# Mutations in a minibinder against a Salibacter Lon N-terminal domain-containing protein

A loop leucine, set between a proline and a lysine, marked the binding site on the target, a Lon N-terminal domain-containing protein from Salibacter. The sequence used may be a single domain of it. All structures and binding effects here were computed, and none was measured.

Target sequence: MTKKINDIGLFYLPLVVLPGESTTLHVFEARYKALIKESIDEEKPFGILLPLKMNREYGSLVRVNKITKSYHDGRFDVEIIGEDVFRHVQNIDNNDSLYDNAEIEPVKRERSKINDDLLNAYFEYSVKQLKHDPSYSFSKNMSIYELANKCELTMMEKYKLISTPQAKLQQNILLNHLNIVNALFKQEEALKQKFYLN

Starting binder, 77 residues: SEEERERLRREADEKFAEILRGIPELSKDVEDEDELEDRKAAVFEEAQEGGLSDRQLSDVMIALMDEAHRWAERRRR

Predicted structure:
Amino acid sequence: MTKKINDIGLFYLPLVVLPGESTTLHVFEARYKALIKESIDEEKPFGILLPLKMNREYGSLVRVNKITKSYHDGRFDVEIIGEDVFRHVQNIDNNDSLYDNAEIEPVKRERSKINDDLLNAYFEYSVKQLKHDPSYSFSKNMSIYELANKCELTMMEKYKLISTPQAKLQQNILLNHLNIVNALFKQEEALKQKFYLN
Amino acid sequence: SEEERERLRREADEKFAEILRGIPELSKDVEDEDELEDRKAAVFEEAQEGGLSDRQLSDVMIALMDEAHRWAERRRR
């Protein structure tokens, strides 16, 4: 059963924040100062949507973790944490609000075990490029977003992921990304050995 | 190849600069919000096809948002 959630505030940014991801926002506009203050005071999340209308079907539901810096002119930096993904249903007509508000739906998270191809591609990436032992942090039951947070995806790759809520398709997105990154790394290593003539 | 990678980066930088130069004129003589959205989408698609980096794509998206805000402000006057 899908519940619609009304009255979330929207922050338009060229940013996608996956569930469990942390990042810092620099806040200077009066409308977004008000949004962040309300989010803190009422302990409620807000939505981040990409600035272009064609990329606003899905967004990041985030919450404020802490204010990390305050500036003398009233700007501040905040750390936010991704809570969930949402589907944008419609903006709510509220001419008294400083920021846009929306009705949203939660996105059902399909549970799916990480398949062997994706596991192997991630282990190669982790060992060879990140220099991490993946056995410490890996769980076969981790969500696709937890794995994605370890893969250094671009903004547009993150949007593709959140806008494709089917677990098998999400695994294919990550697998394709990792296959490309792993292949590029192999090509670079082969090139380095070719030019090492001693 | 490293030479090929460097050429591709240079081409992406040139495309990025070209796109940014065009954005201030994007909304000129536009009367319809749907037309502006179509133009913005076309510019972003060109940027994606041009091989721009994530940072460059983010800058293009910001510039398009700023131009749309300027267009909306002009119409309120």
């Amino acid at each position: 059963m899908t519940k619609k959630i009304n009255d979330i505030g929207l922050f338009y940014l060229p940013l996608v924040v996956l569930p469990g991801e942390s990042t810092t926002l620099h806040v200077f506009e009066a409308r977004y100062k008000a949004l962040i203050k309300e989010s803190i005071d009422e302990e409620k999340p807000f939505g981040i949507l990409l600035p272009l209308k064609m990329n606003r079907e899905y967004g990041s539901l985030v919450r404020v973790n802490k204010i990390t810096k305050s500036y003398h002119d009233g700007r501040f930096d905040v750390e936010i944490i991704g809570e969930d993904v949402f589907r944008h249903v419609q903006n709510i007509d509220n001419n008294d609000s400083l920021y846009d508000n929306a009705e949203i739906e939660p996105v059902k998270r399909e549970r799916s075990k990480i398949n062997d191809d994706l596991l192997n591609a991630y282990f190669e990436y982790s060992v060879k490029q990140l220099k991490h032992d993946p056995s410490y942090s890996f769980s076969k039951n981790m969500s696709i977003y937890e794995l994605a947070n370890k893969c250094e995806l671009t903004m547009m790759e993150k949007y593709k992921l959140i806008s494709t809520p089917q677990a098998k398709l999400q695994q294919n997105i990550l697998l394709n990304h990792l296959n490309i990154v792993n292949a590029l790394f192999k090509q670079e290593e082969a090139l380095k050995q070719k030019f090492y003539l001693n | 190849s490293e030479e090929e990678r460097e050429r591709l980066r240079r081409e992406a930088d040139e495309k990025f600069a070209e796109i940014l130069r065009g954005i201030p004129e994007l909304s000129k003589d536009v009367e319809d919000e749907d037309e502006l959205e179509d133009r913005k989408a076309a510019v972003f698609e060109e940027a994606q096809e041009g091989g721009l980096s994530d940072r460059q794509l983010s800058d293009v998206m910001i510039a398009l948002m700023d131009e749309a805000h300027r267009w909306a402000e002009r119409r309120r006057r």

At the outset, the target's Leu52 lay against binder Lys40 and Phe44 in helix 2, and Met61 and Leu64 in helix 3. Each step mutated the template, meaning the best design so far, and was compared with it. Mutations always refer to the binder.

## Step 1: p.Phe44Ile

Against the template, p.Phe44Ile likely lost on binding by a wide margin. The helix 2 phenylalanine had rested on the target's Leu52, Met54 and Met156, whereas the variant could not be placed reliably. A shorter, branched side chain may have failed to span this hydrophobic patch.

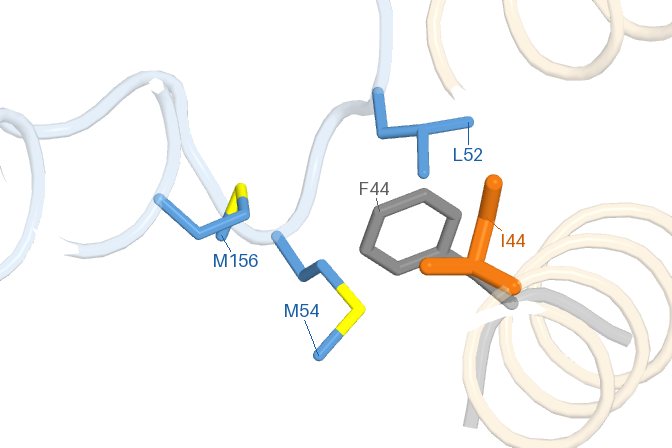
Binder p.Phe44Ile near target Leu52, Met54 and Met156, with the old side chain gray, the new one orange and target residues blue. These views use one predicted model apiece and draw its polar contacts as dashes; a bond that most other predictions lack is treated as absent in the text.

## Step 2: p.Gln48Leu

The predicted outcome for p.Gln48Leu was a loss. Gln48, in helix 2, had only grazed the target's Met156, and leucine gave no dependable model of the complex. So marginal a contact did not explain the result.

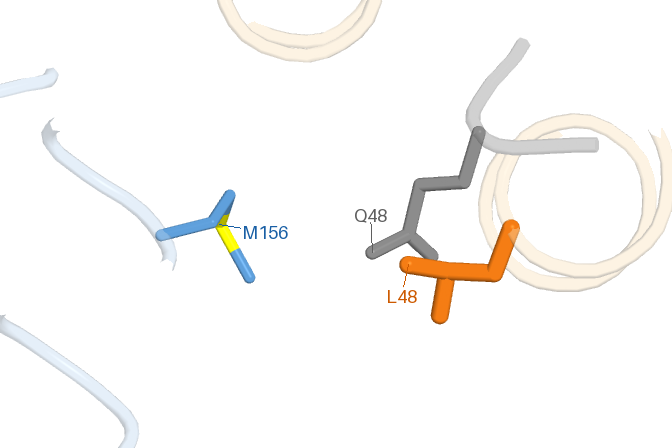
Binder p.Gln48Leu beside target Met156.

## Step 3: p.Phe44Ala

For p.Phe44Ala, binding probably deteriorated. A methyl group replaced the ring that had covered target Leu52, Met54 and Met156, and the binding mode became uncertain. Lost packing was a plausible cause, although the penalty was smaller than with isoleucine, so size alone could not account for both.

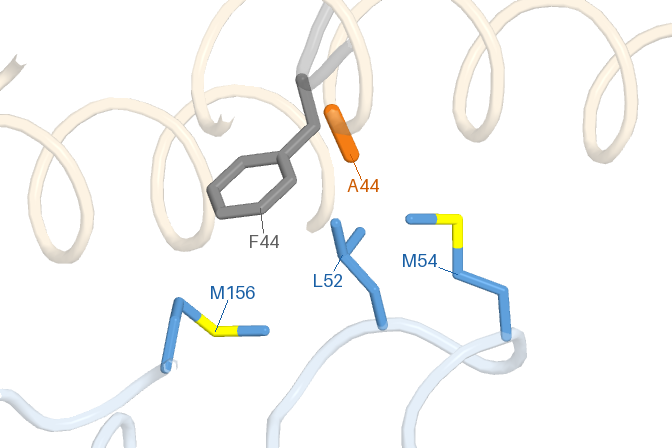
Binder p.Phe44Ala with target Leu52, Met54 and Met156.

## Step 4: p.Ala41Asp

The predicted consequence of p.Ala41Asp for complex formation was a gain. Alanine, in helix 2, had scarcely reached the target's Met54. Aspartate packed against target Lys53 and Met54 and hydrogen-bonded to the backbone of both, as a carboxylate can where a loop exposes its NH groups.

Binder Glu37 and Asp38 also formed salt bridges with target Arg56 and Lys53, respectively, while binder Leu64 slipped off Leu52. The aspartate appeared to anchor an acidic stretch of helix against a basic loop. This variant became the template.

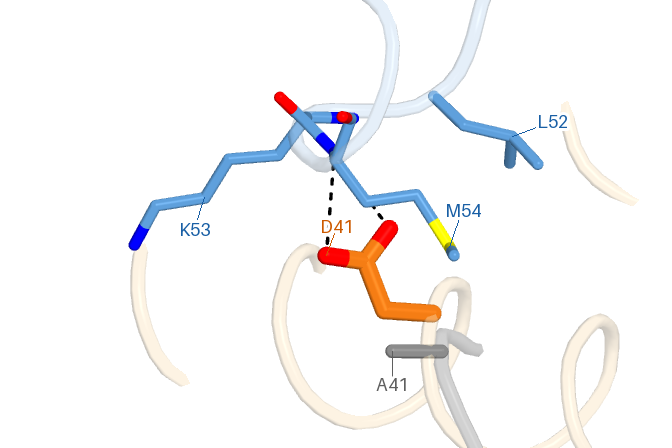
Binder p.Ala41Asp beside target Leu52, Lys53 and Met54.

## Step 5: p.Glu37Tyr

The binder bearing p.Glu37Tyr underperformed the template in the prediction. Glu37, in helix 2, had touched target Lys53 and formed a salt bridge with Arg56. Tyrosine packed on both and hydrogen-bonded to Arg56, but a neutral side chain apparently could not make up for the charge pairing.

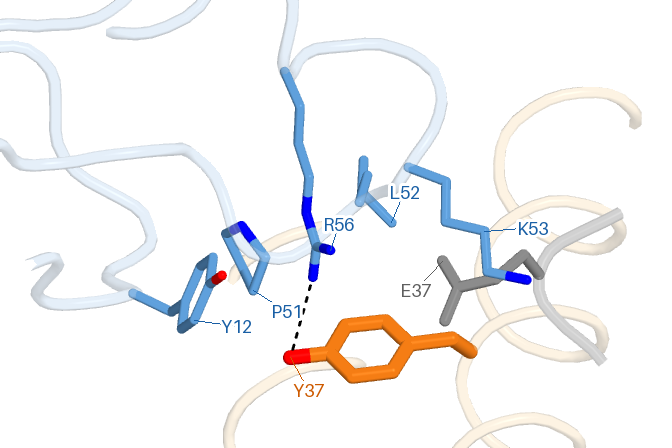
Binder p.Glu37Tyr with target Tyr12, Pro51, Leu52, Lys53 and Arg56.

## Step 6: p.Glu37Phe

The mutation p.Glu37Phe was likely a major setback. No trustworthy placement emerged. Phenylalanine offered the target's Arg56 neither glutamate's charge nor tyrosine's hydroxyl, and the order of the three suggested that a salt bridge served best, followed by a neutral hydrogen bond.

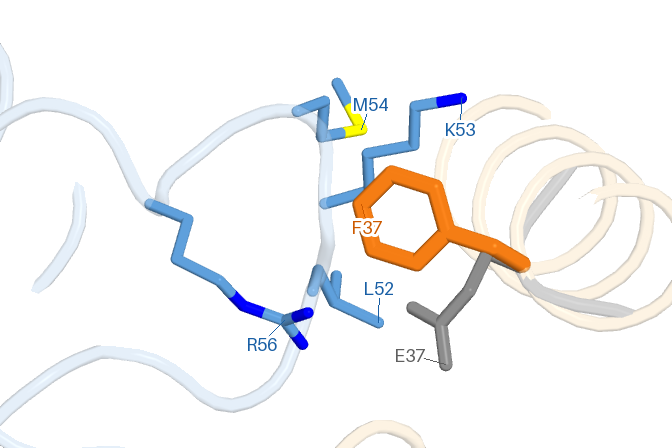
Binder p.Glu37Phe laid onto the earlier design's pose, near target Leu52, Lys53, Met54 and Arg56.

## Step 7: p.Lys40Thr

Against the template, p.Lys40Thr likely lost on binding. The helix 2 lysine had lain along target Leu52 and hydrogen-bonded to the backbone of Pro51, despite the like charge of Arg56 nearby. Threonine merely brushed Leu52, and binder Glu37 lost its salt bridge. Lysine's reach seemed to be worth more than relief from the repulsion.

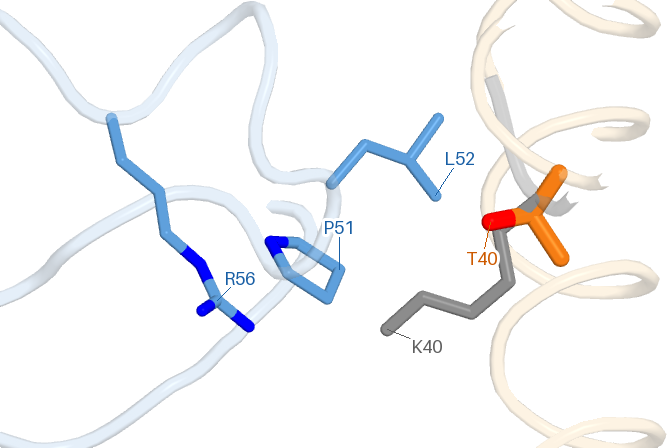
Binder p.Lys40Thr with target Pro51, Leu52 and Arg56.

## Step 8: p.Met65Phe

The computed outcome for p.Met65Phe was a gain. Methionine, in helix 3, had packed only on the target's Pro51, while phenylalanine also reached Leu13 and Pro14. Aromatic faces stack well against proline, and the ring plausibly bridged the two loops.

Elsewhere, binder Asp54 gained a salt bridge with target Lys160, and binder Asp41 lost its bond to the Met54 backbone. The new template carried both p.Ala41Asp and p.Met65Phe.

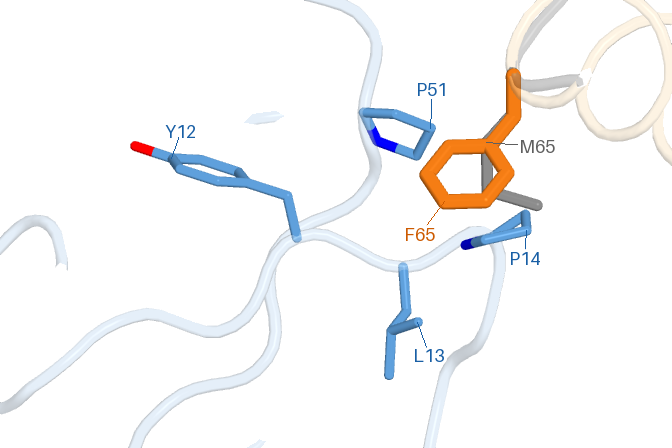
Binder p.Met65Phe near target Tyr12, Leu13, Pro14 and Pro51, with the old binder laid onto the new pose.

## Step 9: p.Leu64Phe

For p.Leu64Phe, binding probably deteriorated sharply. In this template, Leu64 of helix 3 touched the target's Leu52, and phenylalanine did the same without finding another partner. The contacts did not explain the drop, though crowding was possible.

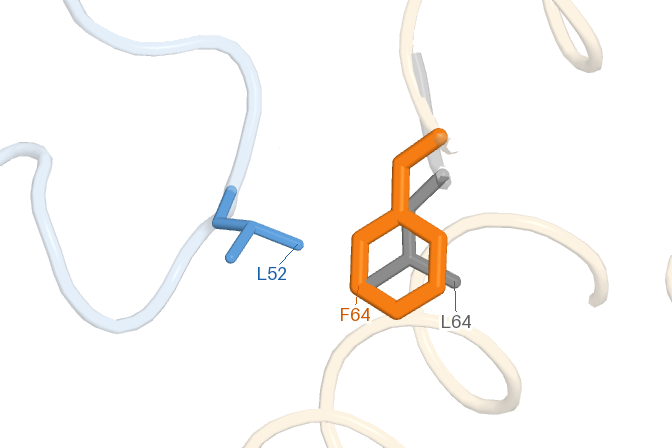
Binder p.Leu64Phe against target Leu52.

## Step 10: p.Phe44Gln

The predicted consequence of p.Phe44Gln was a large loss. The model no longer settled on a credible arrangement. A polar amide was presumably a poor substitute for the ring amid the nonpolar side chains of target Leu52, Met54 and Met156.

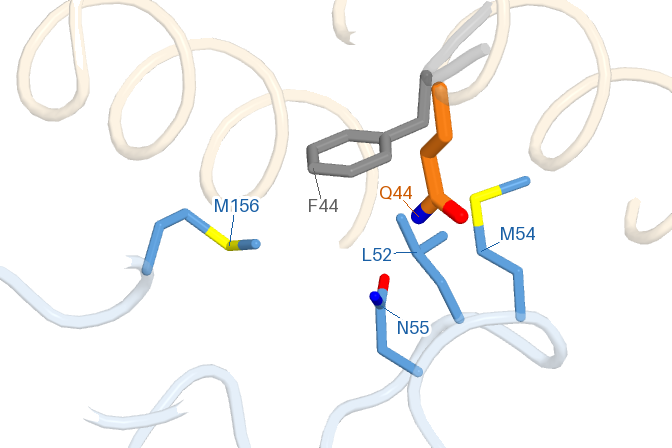
Binder p.Phe44Gln laid onto the earlier design's pose, near target Leu52, Met54, Asn55 and Met156.

## Step 11: p.Phe65Leu

The binder bearing p.Phe65Leu was predicted to underperform the template. Leucine kept the target's Pro51 but let go of Leu13 and Pro14, leaving the same footprint as the original methionine. This supported the inference that the position benefited from a ring broad enough to cover both loops.

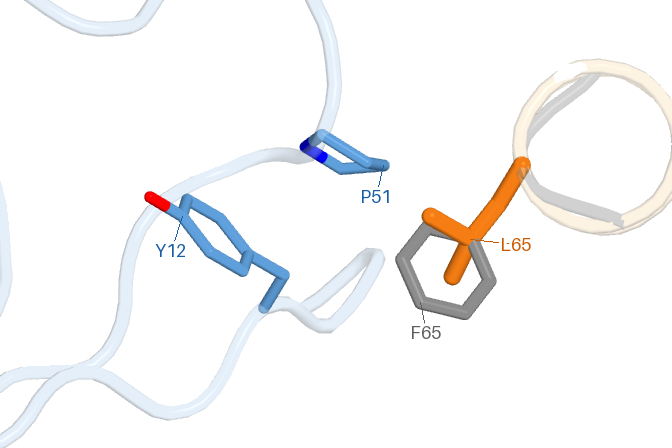
Binder p.Phe65Leu near target Tyr12 and Pro51, with the old binder laid onto the new pose.

## Step 12: p.Phe44Tyr

The mutation p.Phe44Tyr was likely a severe setback. Tyrosine stayed on target Leu52 and Met54 but lost Met156, and binder Leu64 came away from Leu52. The added hydroxyl may have been hard to fit or costly to bury. Taken together, the four replacements pointed to a need for both phenylalanine's shape and its nonpolar character.

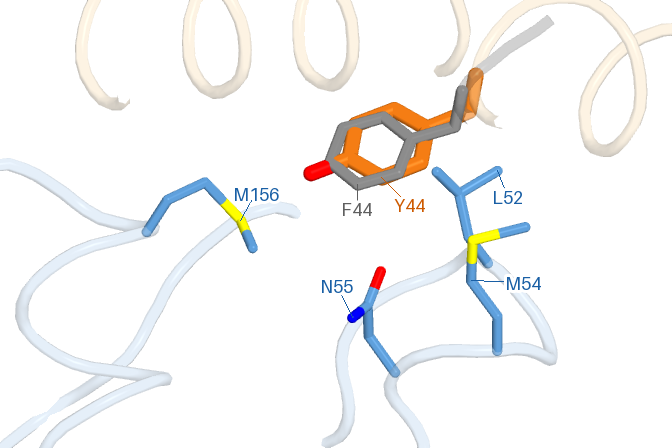
Binder p.Phe44Tyr with target Leu52, Met54, Asn55 and Met156.

## Step 13: p.Ile62Leu

Against the template, p.Ile62Leu likely lost heavily on binding. Isoleucine, in helix 3, had contacted target Pro14 and Met155, whereas leucine retained only Pro14. Binder Phe44 also lost its packing on target Met54. Since the two residues are isomers, the position of the branch seemed to matter for seating the helix.

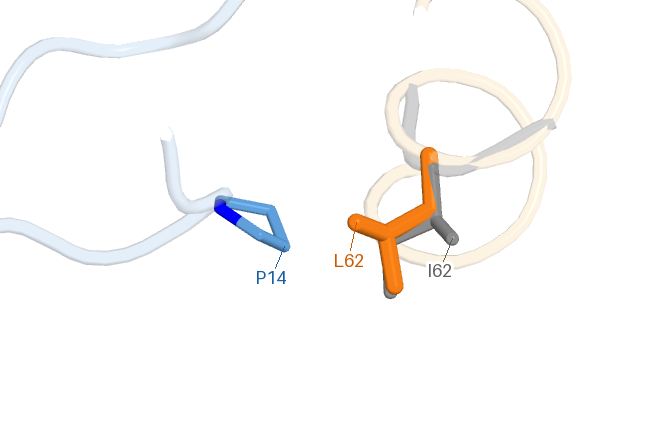
Binder p.Ile62Leu beside target Pro14, with the old binder laid onto the new pose.

## Step 14: p.Met61Trp

The modelled outcome for p.Met61Trp was a large loss. The helix 3 methionine had nestled among target Leu50, Pro51, Leu52, Asn55 and Met155. With tryptophan, the binder's position could not be established. A rigid double ring was probably too bulky for a space that a flexible chain had filled.

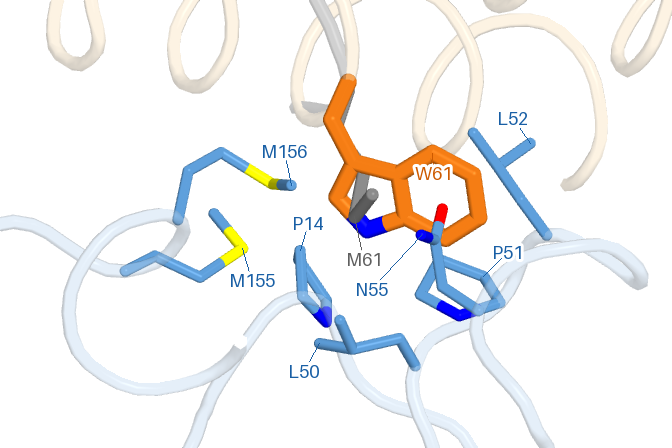
Binder p.Met61Trp laid onto the earlier design's pose, among target Pro14, Leu50, Pro51, Leu52, Asn55, Met155 and Met156.

## Step 15: p.Ser58Ala

For p.Ser58Ala, binding probably deteriorated greatly. Serine, in helix 3, had touched the target's Met155 and hydrogen-bonded to the backbone of Met156. Alanine lost both interactions and touched Pro14 instead. Removing the hydroxyl may have left a backbone group at the start of the target's helix without a partner.

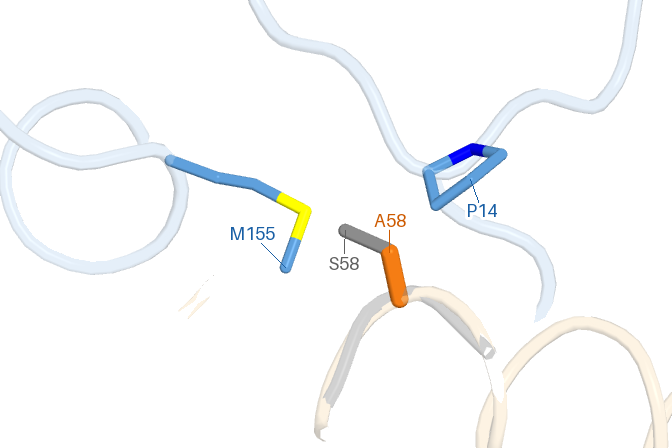
Binder p.Ser58Ala near target Pro14 and Met155, with the old binder laid onto the new pose.

## Step 16: p.Ser58Asp

The predicted consequence of p.Ser58Asp was a gain. Aspartate kept serine's interactions with target Met155 and Met156, and added packing on Thr154 and a hydrogen bond to the Met155 backbone. The first turn of a helix exposes NH groups and carries a partial positive charge, so the carboxylate likely acted as a cap. Binder Asp41 also regained its bond to the target's Met54 backbone. The mutation was kept.

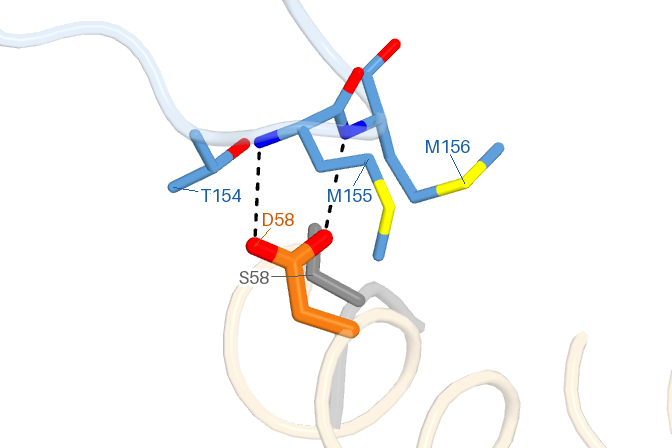
Binder p.Ser58Asp with target Thr154, Met155 and Met156.

## The final design

The best design combined p.Ala41Asp, p.Ser58Asp and p.Met65Phe. It was predicted to bind far better than the starting binder, and its interface was modelled with confidence.

Final sequence: SEEERERLRREADEKFAEILRGIPELSKDVEDEDELEDRKDAVFEEAQEGGLSDRQLDDVMIALFDEAHRWAERRRR

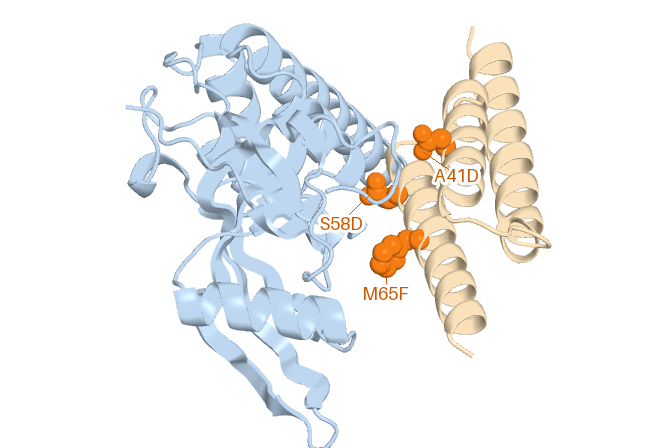
The whole final complex, with the target pale blue, the binder pale orange and side chains that differ from the start as orange spheres.

## What the target wanted from a binder

The predictions favored a closely fitted hydrophobic center. Binder Phe44 covered target Leu52, Met54 and Met156, and binder Phe65 spanned Leu13, Pro14 and Pro51. Between them, the binder did best with flexible Met61, branched Ile62 and Leu64.

Around that center, the predictions favored carboxylates facing the target's backbone: binder Asp41 at Lys53 and Met54, and binder Asp58 at Met155 and Met156. Acidic binder Glu37 and Asp38 paired with target Arg56 and Lys53, although position 38 was never varied. The long side chain of binder Lys40 reached the target's Pro51 backbone.

The changes to avoid on the binder, according to the predictions, were every tested replacement of Phe44, larger rings at 61 or 64, leucine at 48, 62 or 65, uncharged aromatics at 37, a short side chain at 40 and loss of hydrogen bonding at 58.